The target was the NIL domain-containing protein from Lacticaseibacillus sharpeae.

Target sequence: MTNAVNKHQELKFEDSMQFAWSLPAKLKPVIKRVASGASVDIESEPFADDETATIAVRFWGTNEDRDGVIEVIKSSFPELVLKK

Starting minibinder sequence: SDADMSFDELKKIVKNIKSEKELIKALKILKKVSKAKGGEKSKVRKEIIEVIKLLLKKRKIYPELAELIIFVSRWILRKIAKFSDKEIDKILQ

A model of the two together, with the target as the first chain:
């Protein structure tokens, strides 16, 4: 049972340009609560889709950690849209 | 297209910005031009810095966009022009 294997996880979210610059600092503590001890890297790319930014969230963790991170981000930052 | 614009044309556009909308458009054009011209090339890296310095002056006129100017400029310098974080901090100070 067996989402216990750590691996490189990456999630991408879309947001407006207005707040994308501040998101790494706001997201990092929220993610660390769910994936405790994880090294977290967050990057915002301006104008990734013409008028919006793309926020990439990268961390070392399990698939279970990834699911938890998705849920906490959706709860805490409902304006972020998870990208496929 | 915007990606075909020269850096000289872009500098003129930035110098003549009259609105927040024009400033936002200039930031978008800078990203496109920097990528299209091969932003890590030595000559292109210098042109990117020159445009960014003109945009930084606009922060006093458009303070609501000051953080956006820094955000876009830092990203271009790091990801397209391949400057180190120390170099970027010096450019943007």
């Amino acid at each position: 049972m067996t989402n216990a294997v750590n691996k490189h996880q990456e999630l991408k979210f879309e947001d407006s340009m207005q707040f994308a610059w501040s998101l790494p600092a706001k997201l990092k503590p929220v993610i660390k609560r769910v994936a405790s001890g994880a090294s977290v890297d967050i990057e915002s790319e301006p104008f990734a889709d013409d008028e919006t930014a793309t926020i990439a969230v990268r961390f070392w963790g399990t698939n279970e950690d990834r699911d938890g991170v998705i849920e906490v981000i959706k709860s805490s930052f409902p304006e972020l849209v998870l990208k496929k | 297209s915007d990606a075909d614009m020269s850096f000289d044309e872009l500098k003129k556009i930035v110098k003549n910005i009259k609105s927040e909308k024009e400033l936002i458009k200039a930031l978008k054009i800078l990203k496109k031009v920097s990528k299209a011209k091969g932003g890590e090339k030595s000559k292109v890296r210098k042109e990117i810095i020159e445009v960014i310095k003109l945009l930084l002056k606009k922060r006093k006129i458009y303070p609501e966009l000051a953080e956006l100017i820094i955000f876009v400029s830092r990203w271009i310098l790091r990801k397209i022009a391949k400057f180190s974080d120390k170099e970027i901090d010096k450019i943007l100070q």

Binding was never measured; every structure and outcome here was a computational prediction.

## Candidate 1: positions 67, 71 and 75

Three mutations fell in the binder's fourth helix: glutamate 67 to leucine, phenylalanine 71 to threonine and tryptophan 75 to valine. The original side chains covered target Met17, Ala20, Trp21 and the strand from Ser44 to Pro46. The way I saw it, the trio was a large loss for predicted binding. No reliable pose emerged, plausibly because two broad aromatic surfaces were gone. The starting design remained the current lead.

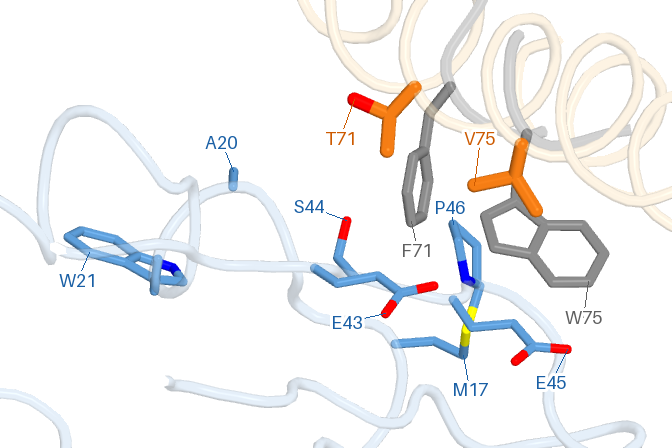
Phenylalanine 71 to threonine and tryptophan 75 to valine, with old side chains gray, new ones orange, and target residues including Trp21 and Pro46 blue. In every panel, a dashed line is a polar contact in that particular model; the text goes by what most predictions agree on, which may be fewer bonds.

## Candidate 2: position 27

The mutation leucine 27 to glutamate replaced a second-helix residue that rested against target Phe47. In this variant, the binder's modelled hold was far weaker than the current lead's. Its placement became uncertain, probably because burying a carboxylate against a nonpolar ring is costly.

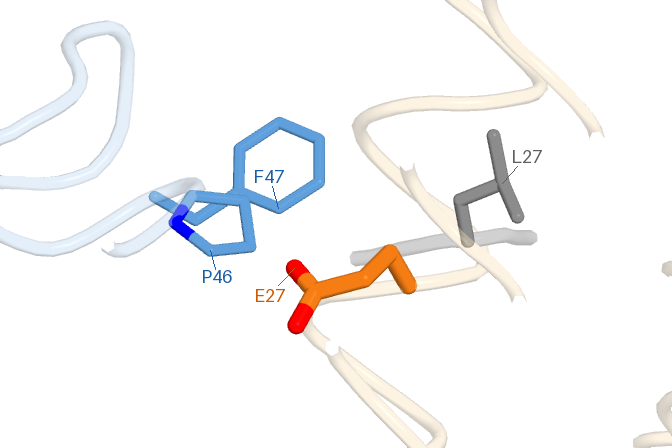
Leucine 27 to glutamate, overlaid on the earlier pose beside target Pro46 and Phe47.

## Candidate 3: positions 27, 28 and 75

This candidate combined leucine 27 to phenylalanine, lysine 28 to glutamate and tryptophan 75 to alanine. Binder Leu27 and Lys28 had touched target Phe47, the lysine also pairing with Asp50 and Glu51, while binder Trp75 covered target Glu45 and Pro46. The short version: likely much worse binding. The binder found no convincing position. Charge repulsion, crowding and lost aromatic surface could each have contributed.

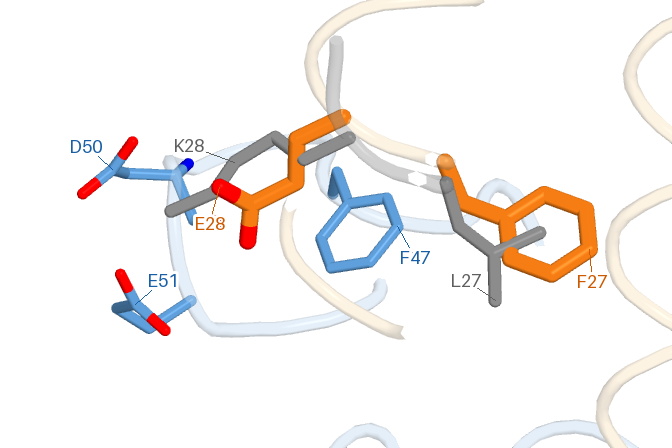
Lysine 28 to glutamate and leucine 27 to phenylalanine, overlaid on the earlier pose near target Phe47, Asp50 and Glu51.

## Candidate 4: positions 31, 67 and 75

Here the mutations were lysine 31 to arginine, glutamate 67 to alanine and tryptophan 75 to glutamate. Binder Lys31 had formed a salt bridge with target Glu45 and hydrogen bonds to the backbone of Pro46 and Phe47; the other two had touched target Trp21, Glu45 and Pro46. As I read the prediction, this was a large loss for binding. There was no dependable pose to inspect, but a new acid facing target Glu45 was one suspect.

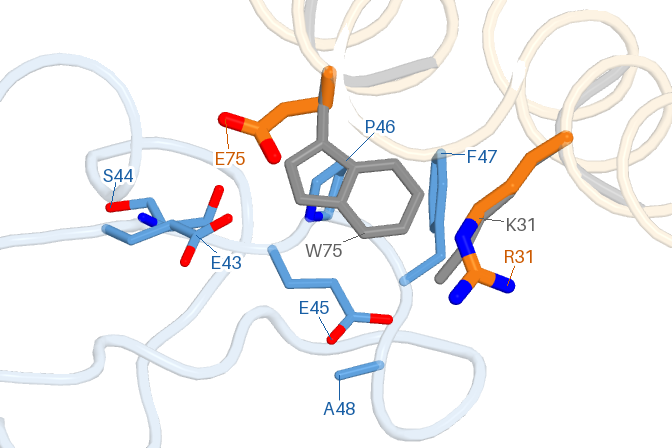
Lysine 31 to arginine and tryptophan 75 to glutamate, overlaid on the earlier pose along target Glu43 to Ala48.

## Candidate 5: position 71

Phenylalanine 71 to leucine removed a ring that lay against target Met17, Ala20, Trp21, Ser44 and Pro46. In the leucine variant, the binder's predicted hold was weaker. The new side chain reached only Ala20 and Trp21, suggesting that it was too small to span the patch. Binder Leu27 also left target Phe47, although binder Lys28 gained a hydrogen bond to the backbone of target Asp50.

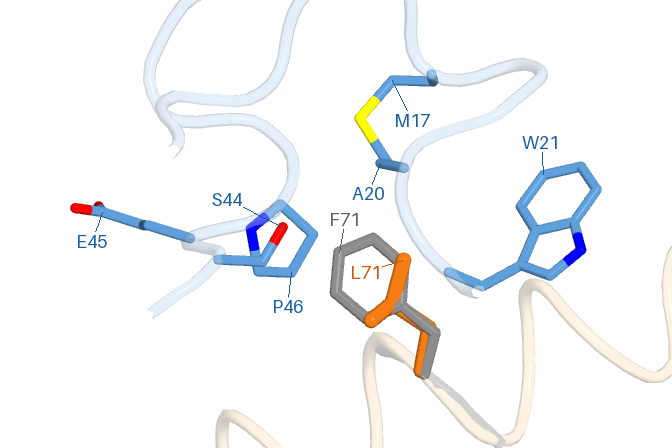
Phenylalanine 71 to leucine among target Met17, Ala20, Trp21 and Pro46.

## Candidate 6: positions 27, 67 and 72

Leucine 27 to phenylalanine came with glutamate 67 to glutamine and valine 72 to alanine. On the target, the leucine had touched Phe47, the glutamate Trp21, and the valine Pro46 and Phe47. The short version for this set: likely worse binding.

Binder Phe27 and Ala72 kept those partners, but Gln67 only grazed the target. Despite new contacts from binder Lys35 and Leu68, Phe71 lost target Met17 and Ala20, which may have outweighed the gains.

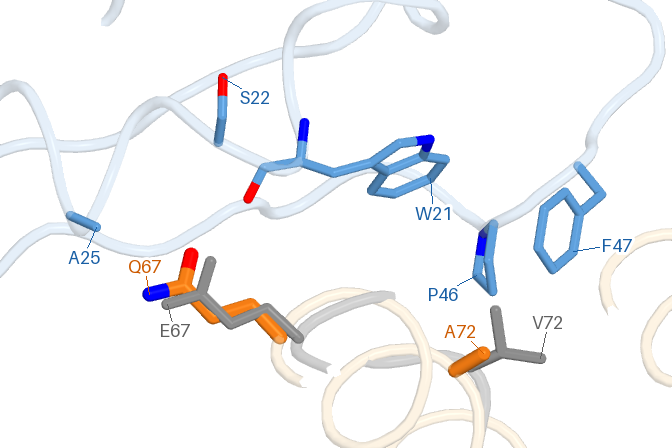
Valine 72 to alanine and glutamate 67 to glutamine near target Trp21, Pro46 and Phe47, with the old binder overlaid on the new pose.

## Candidate 7: positions 67 and 71

Glutamate 67 to aspartate shortened the acid beside target Trp21, while phenylalanine 71 to tryptophan enlarged the ring lying between the target's helix and strand. To my eye, the pair was a gain for predicted binding, and it became the current lead.

Binder Asp67 still touched target Trp21. Binder Trp71 kept all the phenylalanine's partners, reached target Ala53 and hydrogen-bonded to Ser44. The larger ring and its NH donor offered the likeliest explanation, although the two mutations were not tested separately.

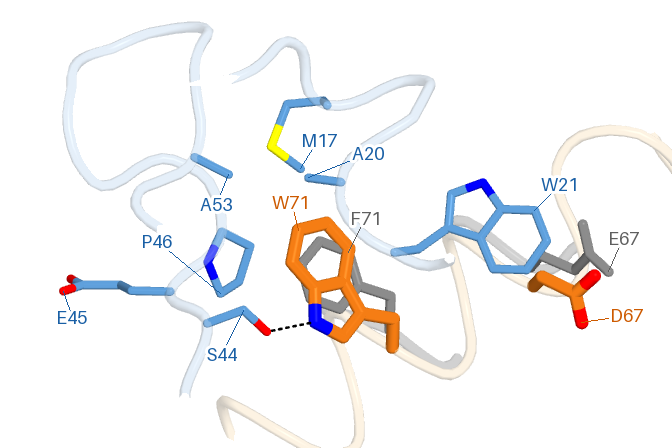
Phenylalanine 71 to tryptophan and glutamate 67 to aspartate, with target Trp21, Ser44 and Ala53.

## Candidate 8: positions 28 and 71

Lysine 28 to valine was paired with tryptophan 71 to tyrosine. The lysine had touched target Phe47 and formed a salt bridge with Asp50; the tryptophan had filled the patch around target Trp21 and Ser44. In this variant, the computed hold was weaker than the current lead's. The valine retained only Phe47, and the tyrosine kept the Ser44 hydrogen bond but no longer packed against Ser44 or Ala53. Either loss could have mattered.

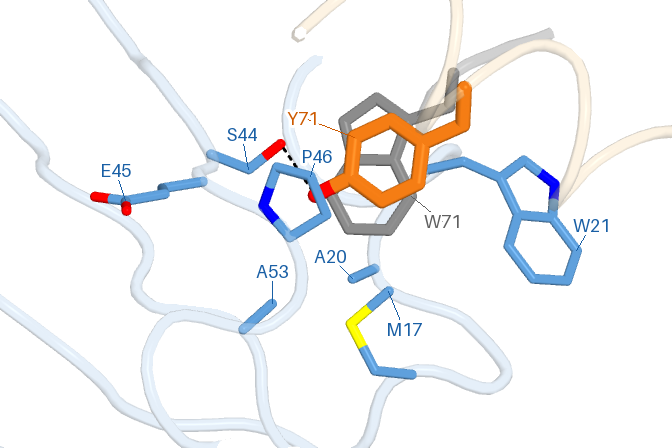
Tryptophan 71 to tyrosine beside target Trp21, Ser44 and Ala53.

## Candidate 9: position 68

Leucine 68 to arginine changed a fourth-helix residue that touched Met17 in a target loop. The short version for arginine: likely better binding. This became the current lead, retaining Asp67 and Trp71. The arginine lay against target Gln18 and Trp21 instead, where a long side chain with a charged tip probably suited the partly polar, partly aromatic surface.

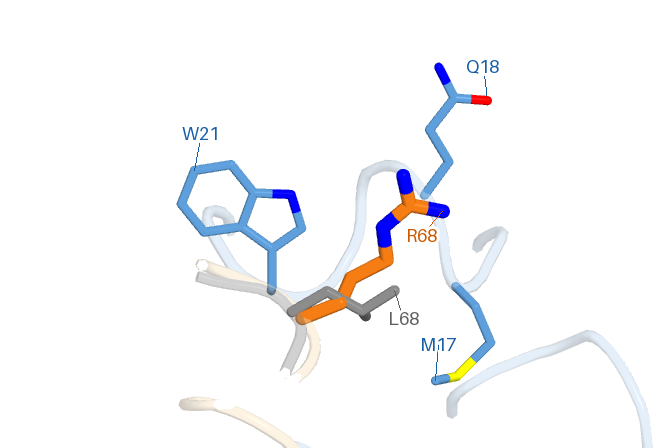
Leucine 68 to arginine beside target Met17, Gln18 and Trp21.

## Candidate 10: position 71

Tryptophan 71 to methionine put a flexible chain in place of the ring that reached target Ala53 and hydrogen-bonded to Ser44. The way I saw it, this was a large loss for modelled binding. The methionine touched only target Trp21 and Ile42, while binder Asp67 lost target Trp21 and binder Arg68 lost target Gln18. The rigid ring had apparently helped seat its neighbours too.

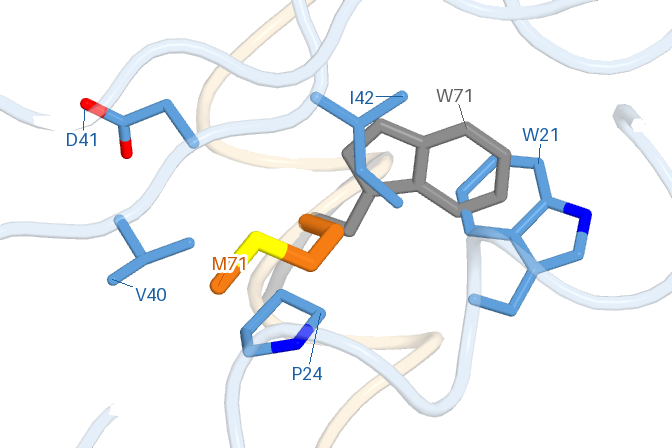
Tryptophan 71 to methionine near target Trp21 and Ile42, with the old binder overlaid on the new pose.

## Candidate 11: positions 32 and 68

Lysine 32 to aspartate accompanied arginine 68 to leucine. The lysine had only brushed target Asp50, whereas the arginine rested on Gln18 and Trp21. In this variant, the binder's expected hold was weaker. Binder Asp32 made no lasting contact, and Leu68 returned to target Met17. Undoing candidate 9 could have accounted for the decline, leaving the aspartate's effect unknown.

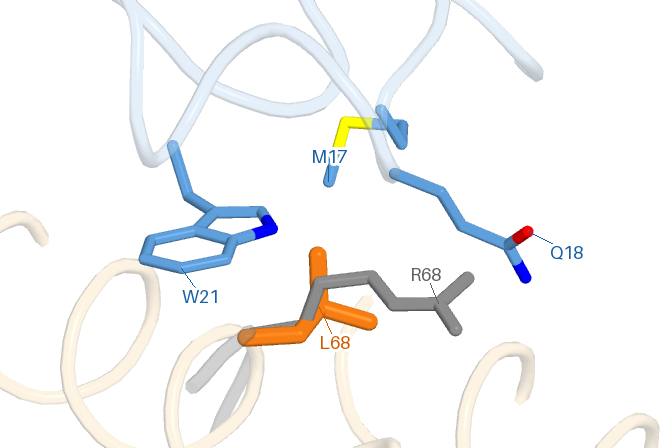
Arginine 68 to leucine beside target Met17, Gln18 and Trp21.

## Candidate 12: position 88

Isoleucine 88 to threonine altered a fifth-helix residue with no persistent target contact. The short version: likely no change in binding, so the mutation was not kept. The threonine also stayed off the interface. Binder Trp71 gained a hydrogen bond to the backbone of target Ser44, without evident benefit.

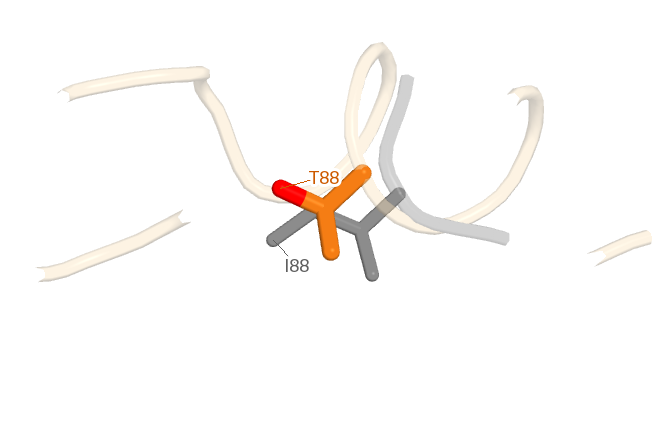
Isoleucine 88 to threonine, with no target residue near enough to draw.

## Candidate 13: position 27

Leucine 27 to tyrosine placed a larger, aromatic side chain where the leucine had met target Phe47. I read this as a large loss for predicted binding. The pose shifted: binder Tyr27 and Ile24 met target Trp21, while binder Asp67, Arg68 and Trp71 lost target Trp21, Gln18 and Met17, respectively. The space beside Phe47 seemed unable to accommodate tyrosine.

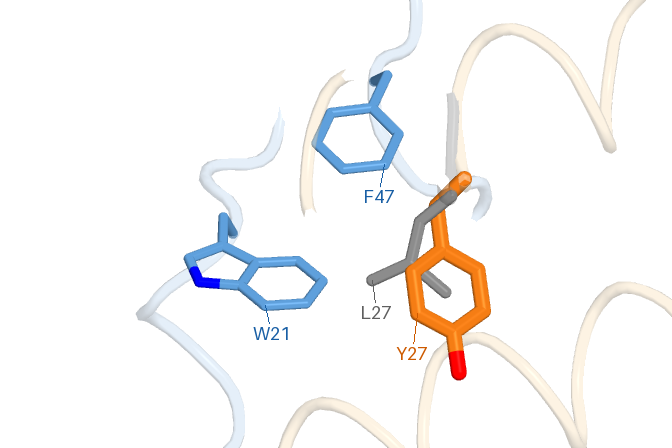
Leucine 27 to tyrosine near target Trp21 and Phe47, with the old binder overlaid on the new pose.

## Candidate 14: position 68

Arginine 68 to phenylalanine replaced the binder's partner for target Gln18 and Trp21 with a nonpolar ring. In this variant, the modelled hold was far weaker. The ring touched target Met17 and Phe47 instead. Like leucine, it missed the arginine's contacts, suggesting that hydrophobic bulk was a poor substitute for reach and polarity.

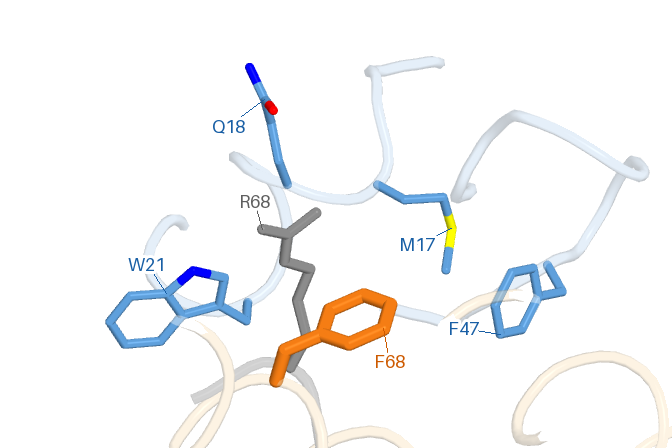
Arginine 68 to phenylalanine among target Met17, Gln18, Trp21 and Phe47.

## Candidate 15: positions 2, 25 and 28

The mutations were aspartate 2 to glutamate, in a loop, and lysine 25 to arginine and lysine 28 to arginine, in the second helix. Of these residues, only Lys28 consistently touched the target in the current lead, at Phe47. The short version for the three: likely better binding, making this the current lead.

Binder Arg28 lay against both target Phe47 and Asp50, while the other two made no stable contact. Arginine's broad, positive tip plausibly suited that aromatic and acidic loop, but no candidate isolated its contribution.

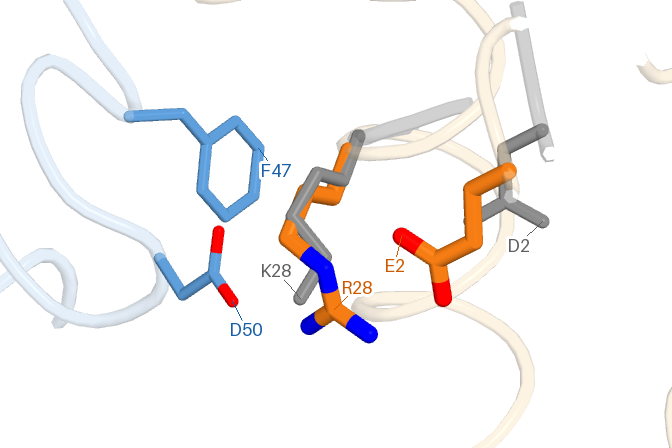
Lysine 28 to arginine and aspartate 2 to glutamate, with target Phe47 and Asp50.

## Candidate 16: position 12

Lysine 12 to glutamate reversed a charge in the binder's first helix, away from the interface. The way I saw it, this was a non-event for predicted binding, and the current lead stood. The glutamate found no target partner either. Binder Trp75 lost a hydrogen bond to the backbone of target Ser44, at no apparent cost.

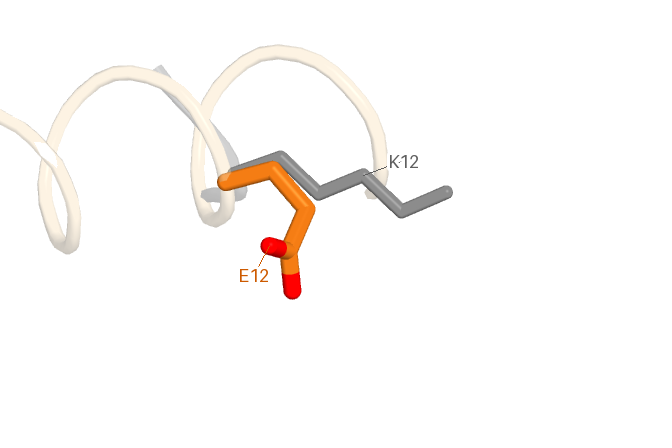
Lysine 12 to glutamate, with no target residue within drawing distance.

## What the predictions favored

Candidate 15 was the best design overall, with a confidently modelled interface and far better predicted binding than the start. It carried the new residues Glu2, Arg25, Arg28, Asp67, Arg68 and Trp71.

Final sequence: SEADMSFDELKKIVKNIKSEKELIRALRILKKVSKAKGGEKSKVRKEIIEVIKLLLKKRKIYPELADRIIWVSRWILRKIAKFSDKEIDKILQ

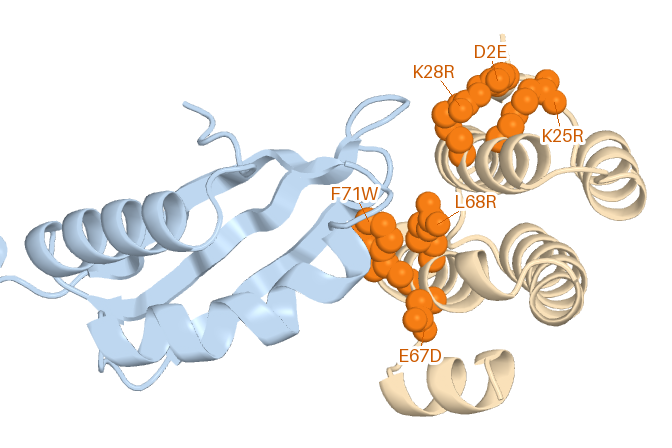
The final complex, with the target pale blue, the binder pale orange and side chains that differ from the start as orange spheres.

On the binder's fourth helix, the predictions favored tryptophan at 71, spanning target Met17, Ala20, Trp21, Pro46 and Ala53 and hydrogen-bonding to Ser44. They also favored arginine at 68, against target Gln18 and Trp21, with binder Asp67 alongside. Binder Val72 and Trp75 supplied nonpolar cover around target Pro46.

On the second helix, the favored design placed aliphatic Ile24 and Leu27 against target Phe47. Positive side chains met the surrounding acids: binder Arg28 and Lys32 at target Asp50, binder Lys31 at target Glu45 and, from the fourth helix, Lys79 at target Glu43.

The predictions argued against acidic or aromatic residues at binder position 27, hydrophobic ones at 68 and smaller replacements for Trp71. Removing Trp75 or the positive charge at 28 also looked unfavorable, although those changes were seen only alongside other mutations.